A nanobody against a Verrucomicrobiaceae helix-turn-helix regulator

The target was a helix-turn-helix transcriptional regulator from Verrucomicrobiaceae, or possibly one domain of it.

Target sequence: MNSGSRPVVGRADIGTALSYISRHACEGLTPARVVKETQQVSLPRFSRSFLAATGLTLRAAIRQCQLEEVRRLLLRTELTPDFIAGQCGFRGLREATRAFLDAGCEVPHALRPRPDHAAVDTRRLTRPMQ

Starting nanobody, numbered sequentially along the chain: QVQLQESGGGLVQAGGSLRLSCAASAAIFSRNIMGWYRQAPGKERAAAAAAGTNGNTYAADSVKGRFTISRDNAKNTVYLQMNSLKPEDTAVYYCAAIPLRGPDASYWGQGTQVTVSS

Predicted starting complex, target first:
Amino acid sequence: MNSGSRPVVGRADIGTALSYISRHACEGLTPARVVKETQQVSLPRFSRSFLAATGLTLRAAIRQCQLEEVRRLLLRTELTPDFIAGQCGFRGLREATRAFLDAGCEVPHALRPRPDHAAVDTRRLTRPMQ
Amino acid sequence: QVQLQESGGGLVQAGGSLRLSCAASAAIFSRNIMGWYRQAPGKERAAAAAAGTNGNTYAADSVKGRFTISRDNAKNTVYLQMNSLKPEDTAVYYCAAIPLRGPDASYWGQGTQVTVSS
């Protein structure tokens, strides 16, 4: 009768995955983990629905969040680019730089006036918790 | 409310060593870059060292080779081993947590004084 009934992937499911990716992208996140933690359907099925809805593969969506975080920390900290790249899910600055180039974005060195961090606004990192 | 607790500061002679500890809640510790910042008299607070969730570390040029940061994930504690201390290392040392994919504001402890006499 209805033995083939399966949950459909809706806008809320896509939103839940996007929120999860945004929060966890820098924690070694994989497409399989996103689906396991947020969805009731298989990885292949969710991956197709995610691509159709967003225009991005799960892997590309994760990578985009990683690049955003690299940029954010470069602009707001004095930490070295290589250290930052490692925190965001890259093996190091070289891999992160390649990912920026592949995405058509400014590379990390272009985002920081001096690689030795003298002018980065460190006060935002040192603000006391209120 | 204090979410980071420093300990281990004090008075030490130049050339000596000191070890700072910072305990954090599991929620703060697990998702954050943990760091030690210092503020010398009349200076702005600056990063001395940081330890990432992936095991990598950062140290400012002024302390490389002398300070070693480490984190013990089982105890939610980050340590700063300070060797070959110099009078210019005199400062209040603050433990900090820098969120990844989170708010722009960092979390901090109340600070611990380190004084290096000549």

All structures and effects on binding described here were computed from models of the complex, and none was measured.

The first mutant carried G52→L in CDR2 of the nanobody, where the glycine had only grazed F83 and Q87 of the target. The predicted effect was strongly negative. The model could no longer place the nanobody with confidence, so the starting design remained the template. A glycine this close to the target may leave no room for a branched side chain, or may permit a backbone shape that leucine disfavors.

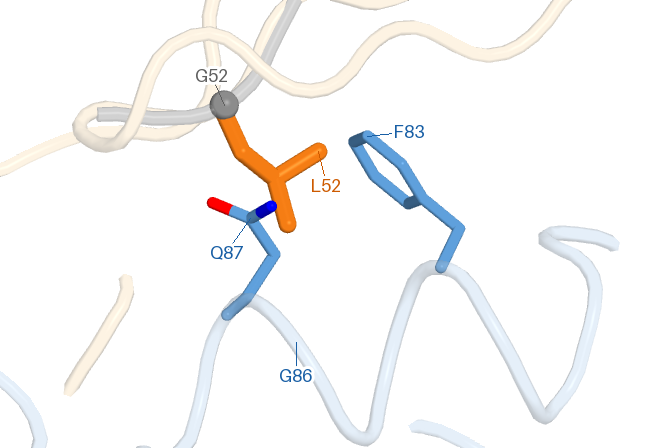
G52→L laid onto the earlier pose near target F83, G86 and Q87, with the old side chain in gray, the new one in orange and target residues in blue. Dashes in these pictures mark polar contacts in a single prediction; only those that persist from model to model count as bonds in the text.

The next mutant combined I33→H/R101→H. In CDR1, I33 had rested against target L79, F83 and Q87. In CDR3, R101 had formed salt bridges with target E68 and E69, hydrogen-bonded to S22 and the backbone of C65, and lain along R23 and C26. Together the replacements were predicted to impair binding severely, and no reliable pose emerged. Histidine is more polar than isoleucine, and it lacks the reach and dependable charge of arginine, so either change could have been responsible.

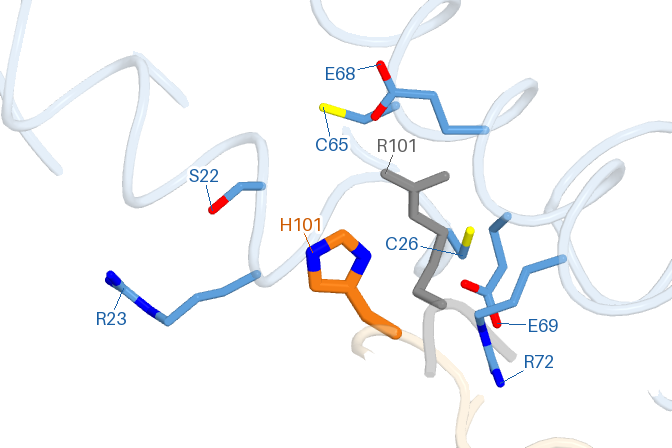
R101→H, shown with target S22, R23, C26, C65, E68, E69 and R72.

R101→G/D104→L altered two charged residues of CDR3: the same arginine, and an aspartate that had paired with the helical target residues R72 and R76. Here the predicted effect was strongly negative. G101 kept only a backbone hydrogen bond to target E69, while L104 leaned against R72 with no charge to offer it. The loop had presented a positive group to the target's glutamates and a negative group to its arginines, and losing both probably explained the drop, although their shares could not be separated.

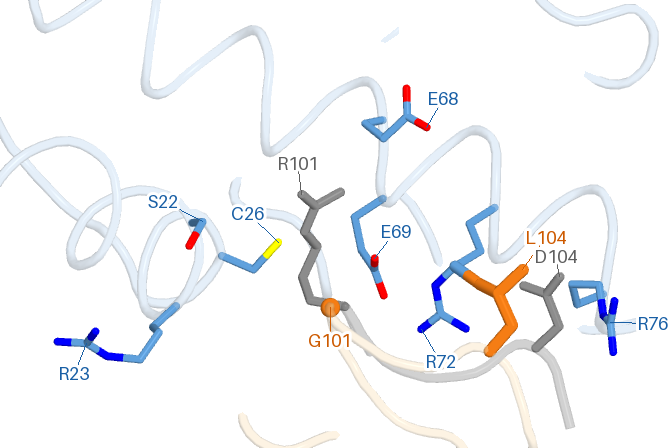
R101→G/D104→L, shown with target S22, R23, C26, E68, E69, R72 and R76.

In P99→Y/L100→P, the neighboring stretch of CDR3 was changed. The backbone of P99 had been hydrogen-bonded to target R72, and L100 had lain against Q87. Predicted binding was greatly impaired, and the position of the nanobody became uncertain. Proline restricts the backbone, so moving it one place along while adding a bulky ring may have reshaped the loop that presents R101.

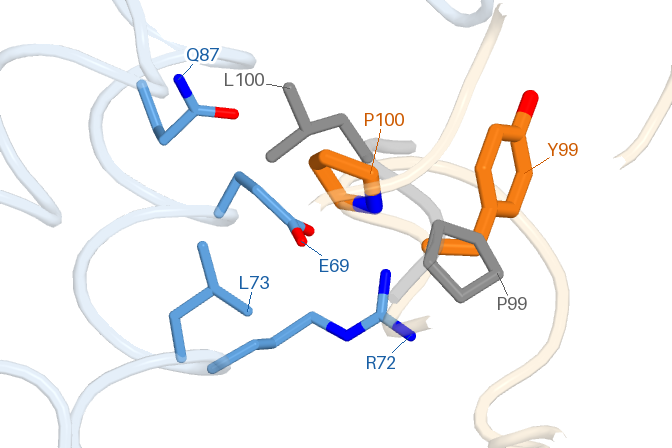
P99→Y/L100→P, shown with target E69, R72, L73 and Q87.

D104→E lengthened by one methylene the CDR3 side chain that bridged target R72 and R76. This was predicted to impair binding. The glutamate made no lasting contact with the target, and framework residue A47 also lost its packing and backbone hydrogen bond with target E78. Since the charge was unchanged, the site appeared to depend on exactly where the carboxylate was held.

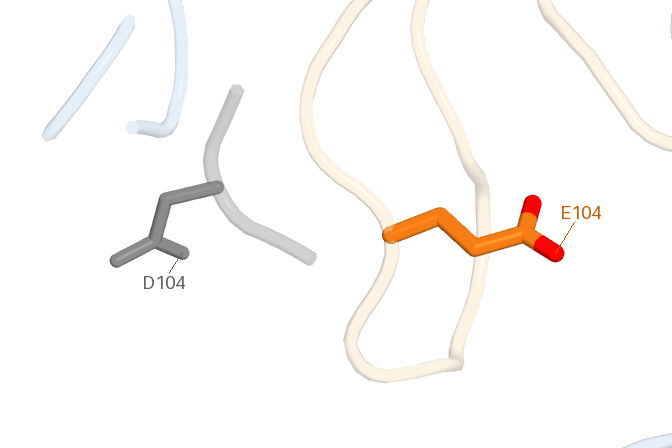
D104→E, with the old binder laid onto the new pose and no target residue close enough to be drawn.

Y58→G removed a CDR2 ring that had covered target L79 and T80, in a loop, and F83, in the adjoining helix. The predicted effect was negative. Glycine only brushed F83, and nanobody T53 lost its backbone hydrogen bond to target Q87, although L100 gained a contact with target C26. The likely cost was that packing surface had been taken away with nothing put in its place.

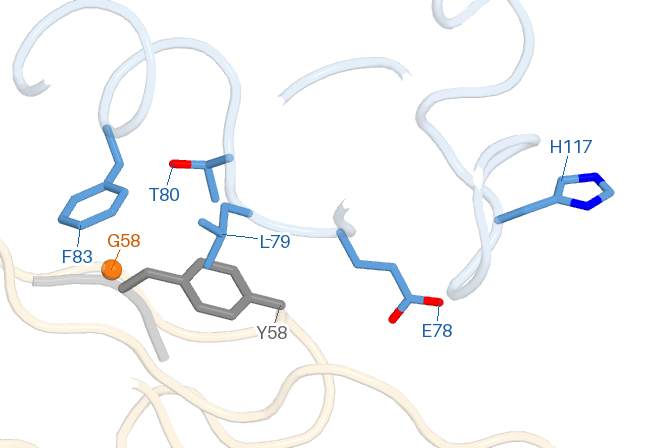
Y58→G, shown with target E78, L79, T80, F83 and H117.

I98→R/R101→E changed two charges in CDR3. I98 had made only glancing contact with target L73, L79 and L125, whereas R101 had been paired with E68 and E69. The mutant was predicted to bind far more poorly, and the model settled on no trustworthy arrangement. A glutamate at 101 would face like charges, and an arginine at 98 would bring a charge among leucines. Both were plausible liabilities.

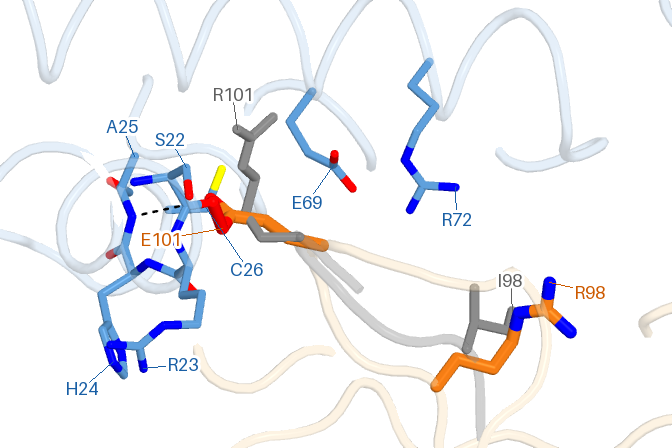
R101→E from the I98→R/R101→E mutant, shown with target S22, R23, H24, A25, C26, E69 and R72.

Y58→D put a short acidic side chain in place of the tyrosine lying over target L79, T80 and F83. The replacement was predicted to improve binding, and this mutant became the template. D58 gave up the contact with L79 but stayed against T80 and F83, and it formed hydrogen bonds with both the side chain and the backbone of T80. A carboxylate is well suited to accept bonds from a threonine hydroxyl and an exposed backbone amide. This would explain why a smaller residue helped here when glycine had not.

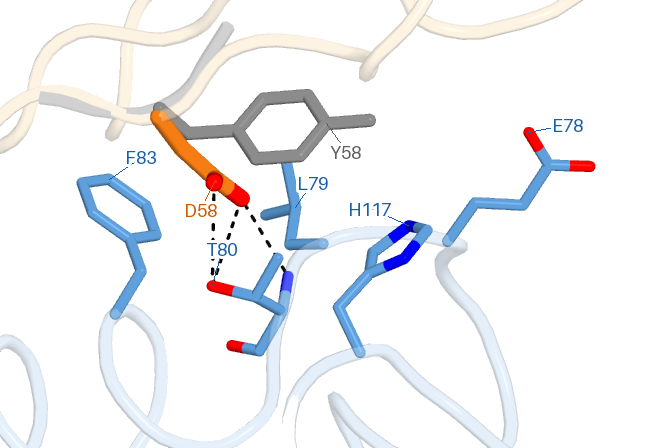
Y58→D, shown with target E78, L79, T80, F83 and H117.

D58→Y/G102→N exchanged the aspartate bonded to target T80 for the original tyrosine and altered a CDR3 glycine that lightly touched target R72. The predicted effect was strongly negative, with no dependable pose. Because tyrosine had supported a defined complex in the starting design, suspicion fell mainly on N102. The loop may need the small size or backbone freedom of glycine directly after R101.

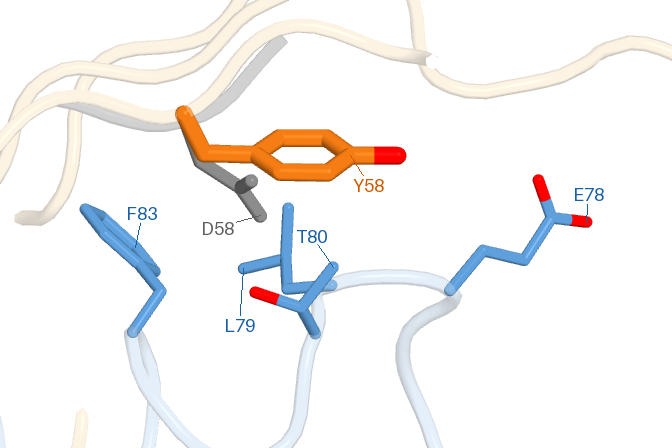
D58→Y from the D58→Y/G102→N mutant, shown with target E78, L79, T80 and F83.

D58→E/L100→R extended the acid bonded to target T80 and replaced the CDR3 leucine beside target Q87. The pair was predicted to impair binding, so the template was kept. E58 preserved the bonds to T80 and also reached L79, but R100 merely skimmed C26, E69 and Q87. The pose shifted: nanobody I33 left target L79, R101 lost its bond to the backbone of S22, and a hydrogen bond to Q87 passed from N54 to T53. The contacts cast more suspicion on the arginine, though this mutant alone could not settle the matter.

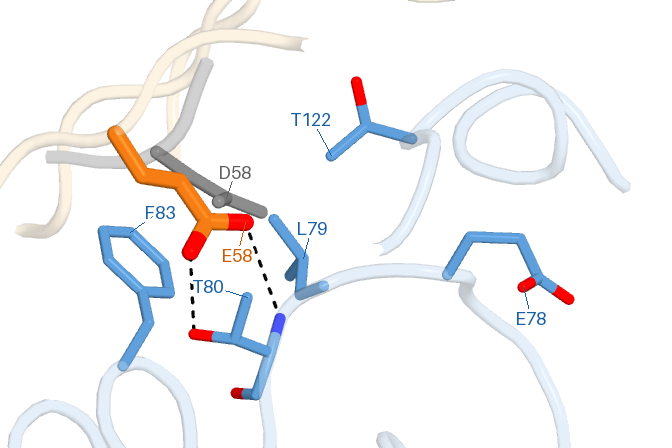
D58→E from the D58→E/L100→R mutant, with the old binder laid onto the new pose, near target E78, L79, T80, F83 and T122.

D58→E/S106→F joined the same extension beside target T80 to the replacement of a CDR3 serine that had no stable contact with the target. The predicted effect was positive, and the double mutant was adopted as the template. E58 retained the bonds to T80 and the packing with F83, while F106 settled against target loop residues T77 and P128. Again T53 took over a hydrogen bond to Q87 from N54. The ring may have added useful nonpolar surface at the edge of the site, but neither replacement was tested alone.

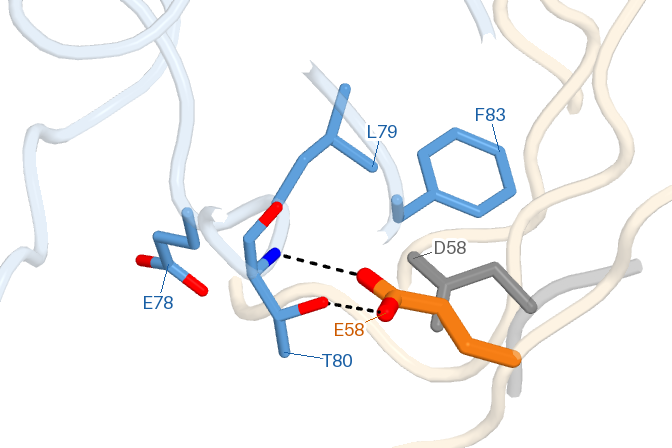
D58→E from the D58→E/S106→F mutant, shown with target E78, L79, T80 and F83.

L100→R was then made by itself, removing the leucine that rested on target Q87. Binding was predicted to be impaired. R100 made a backbone hydrogen bond to target R72, and nanobody I33 gained contact with L73, but the pose moved and R101 lost its hold on C26 and C65. The long, charged side chain seemed to disturb the seating of its neighbor, which also fitted the earlier result with D58→E/L100→R.

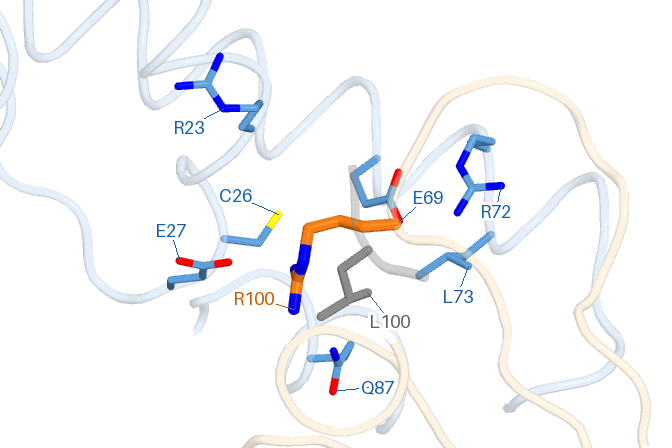
L100→R, shown with target R23, C26, E27, E69, R72, L73 and Q87.

F106→H substituted a smaller, more polar ring for the one lying against target T77 and P128. Predicted binding was essentially unchanged, and the template kept its phenylalanine. H106 made only faint contact with R76 and T77. Close packing with P128 was therefore apparently dispensable, which argued against attributing the earlier gain to that contact alone.

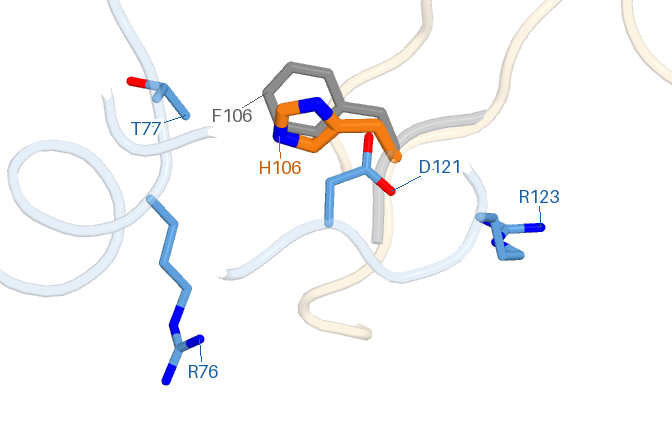
F106→H, with the old binder laid onto the new pose, near target R76, T77, D121 and R123.

L100→R/A105→L replaced the leucine next to target Q87 along with a CDR3 alanine that had no persistent target contact. The predicted effect was negative. L105 reached target T126, and the backbone of R100 bonded to R72, but the pose shifted and R101 lost contacts with R23, C26 and the backbone of C65. The new peripheral contact evidently did not offset the disturbance around R101.

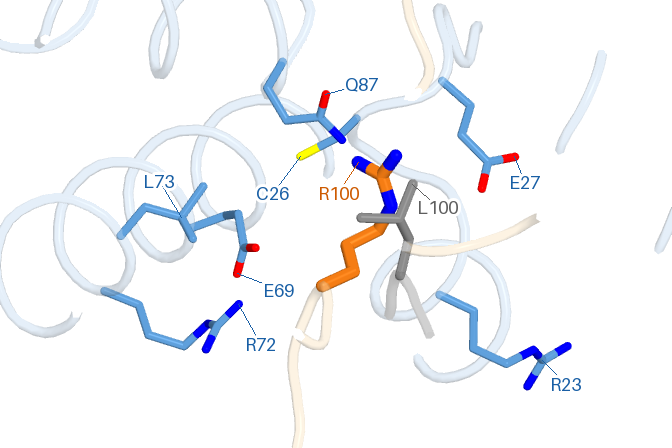
L100→R from the L100→R/A105→L mutant, shown with target R23, C26, E27, E69, R72, L73 and Q87.

N56→R/L100→R placed arginines in CDR2 and CDR3, where the old residues had touched target F83 and Q87, respectively. This combination was predicted to impair binding. R56 stayed against F83 and formed a salt bridge with target D82, while R100 formed one with E27. Nevertheless, R101 again lost its contacts with C26 and C65. The added ion pairs, perhaps partly exposed to water, seemed to be worth less than a well-seated R101.

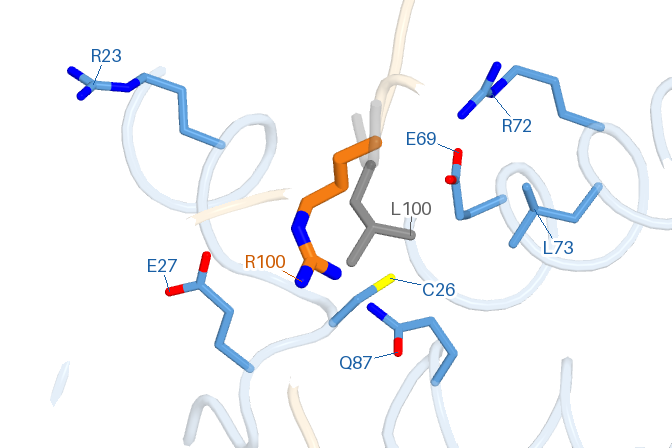
L100→R from the N56→R/L100→R mutant, shown with target R23, C26, E27, E69, R72, L73 and Q87.

P99→S replaced the CDR3 proline whose backbone bonded to target R72. The predicted effect was negative. S99 had no consistent contact with the target, the pose changed, and R101 lost hydrogen bonds to S22 and C65 as well as its packing with C26. Serine could in principle make the same backbone bond, so the proline probably contributed by holding the loop in shape.

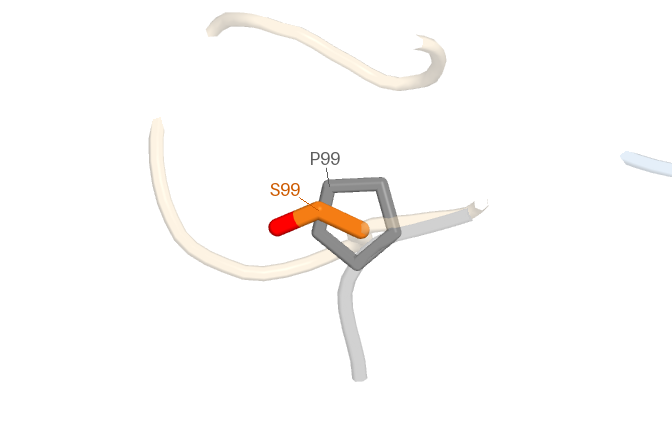
P99→S, with the old binder laid onto the new pose and no target residue close enough to be drawn.

The best design overall was the template carrying Y58→E/S106→F relative to the start. It was predicted to bind far better than the starting nanobody, and its interface was modelled with confidence. In that model the unchanged CDR1 residue R31 also formed a salt bridge with target E27 and hydrogen bonds with H24 and the backbone of R23, despite lying near the like charge of R23.

Final sequence: QVQLQESGGGLVQAGGSLRLSCAASAAIFSRNIMGWYRQAPGKERAAAAAAGTNGNTEAADSVKGRFTISRDNAKNTVYLQMNSLKPEDTAVYYCAAIPLRGPDAFYWGQGTQVTVSS

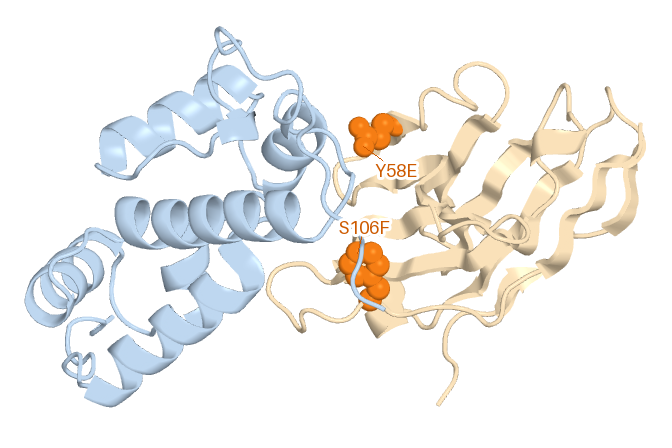
The whole final complex, with the target in pale blue, the nanobody in pale orange and the side chains that differ from the start as orange spheres.

Taken together, the predictions favored a CDR3 that matched the charges on the target's helices: arginine at 101, reaching E68 and E69 beside S22, C26 and C65, and aspartate at 104, facing R72 and R76. Every mutant that changed R101 fared far worse, although each carried a second replacement. Proline at 99, leucine at 100 and probably glycine at 102 appeared to keep this loop in position. Around target T80, F83 and Q87, the favored designs had an acidic residue at nanobody position 58 to bond with T80, kept glycine at 52, and retained the packing of I33, A50 and N56. Position 106 accepted phenylalanine or histidine about equally.

The predictions disfavored bulk at 52, loss of the side chain at 58, a longer acid at 104, serine at 99 and arginine at 100. New contacts at the rim did not compensate in any mutant that also loosened the fit of R101.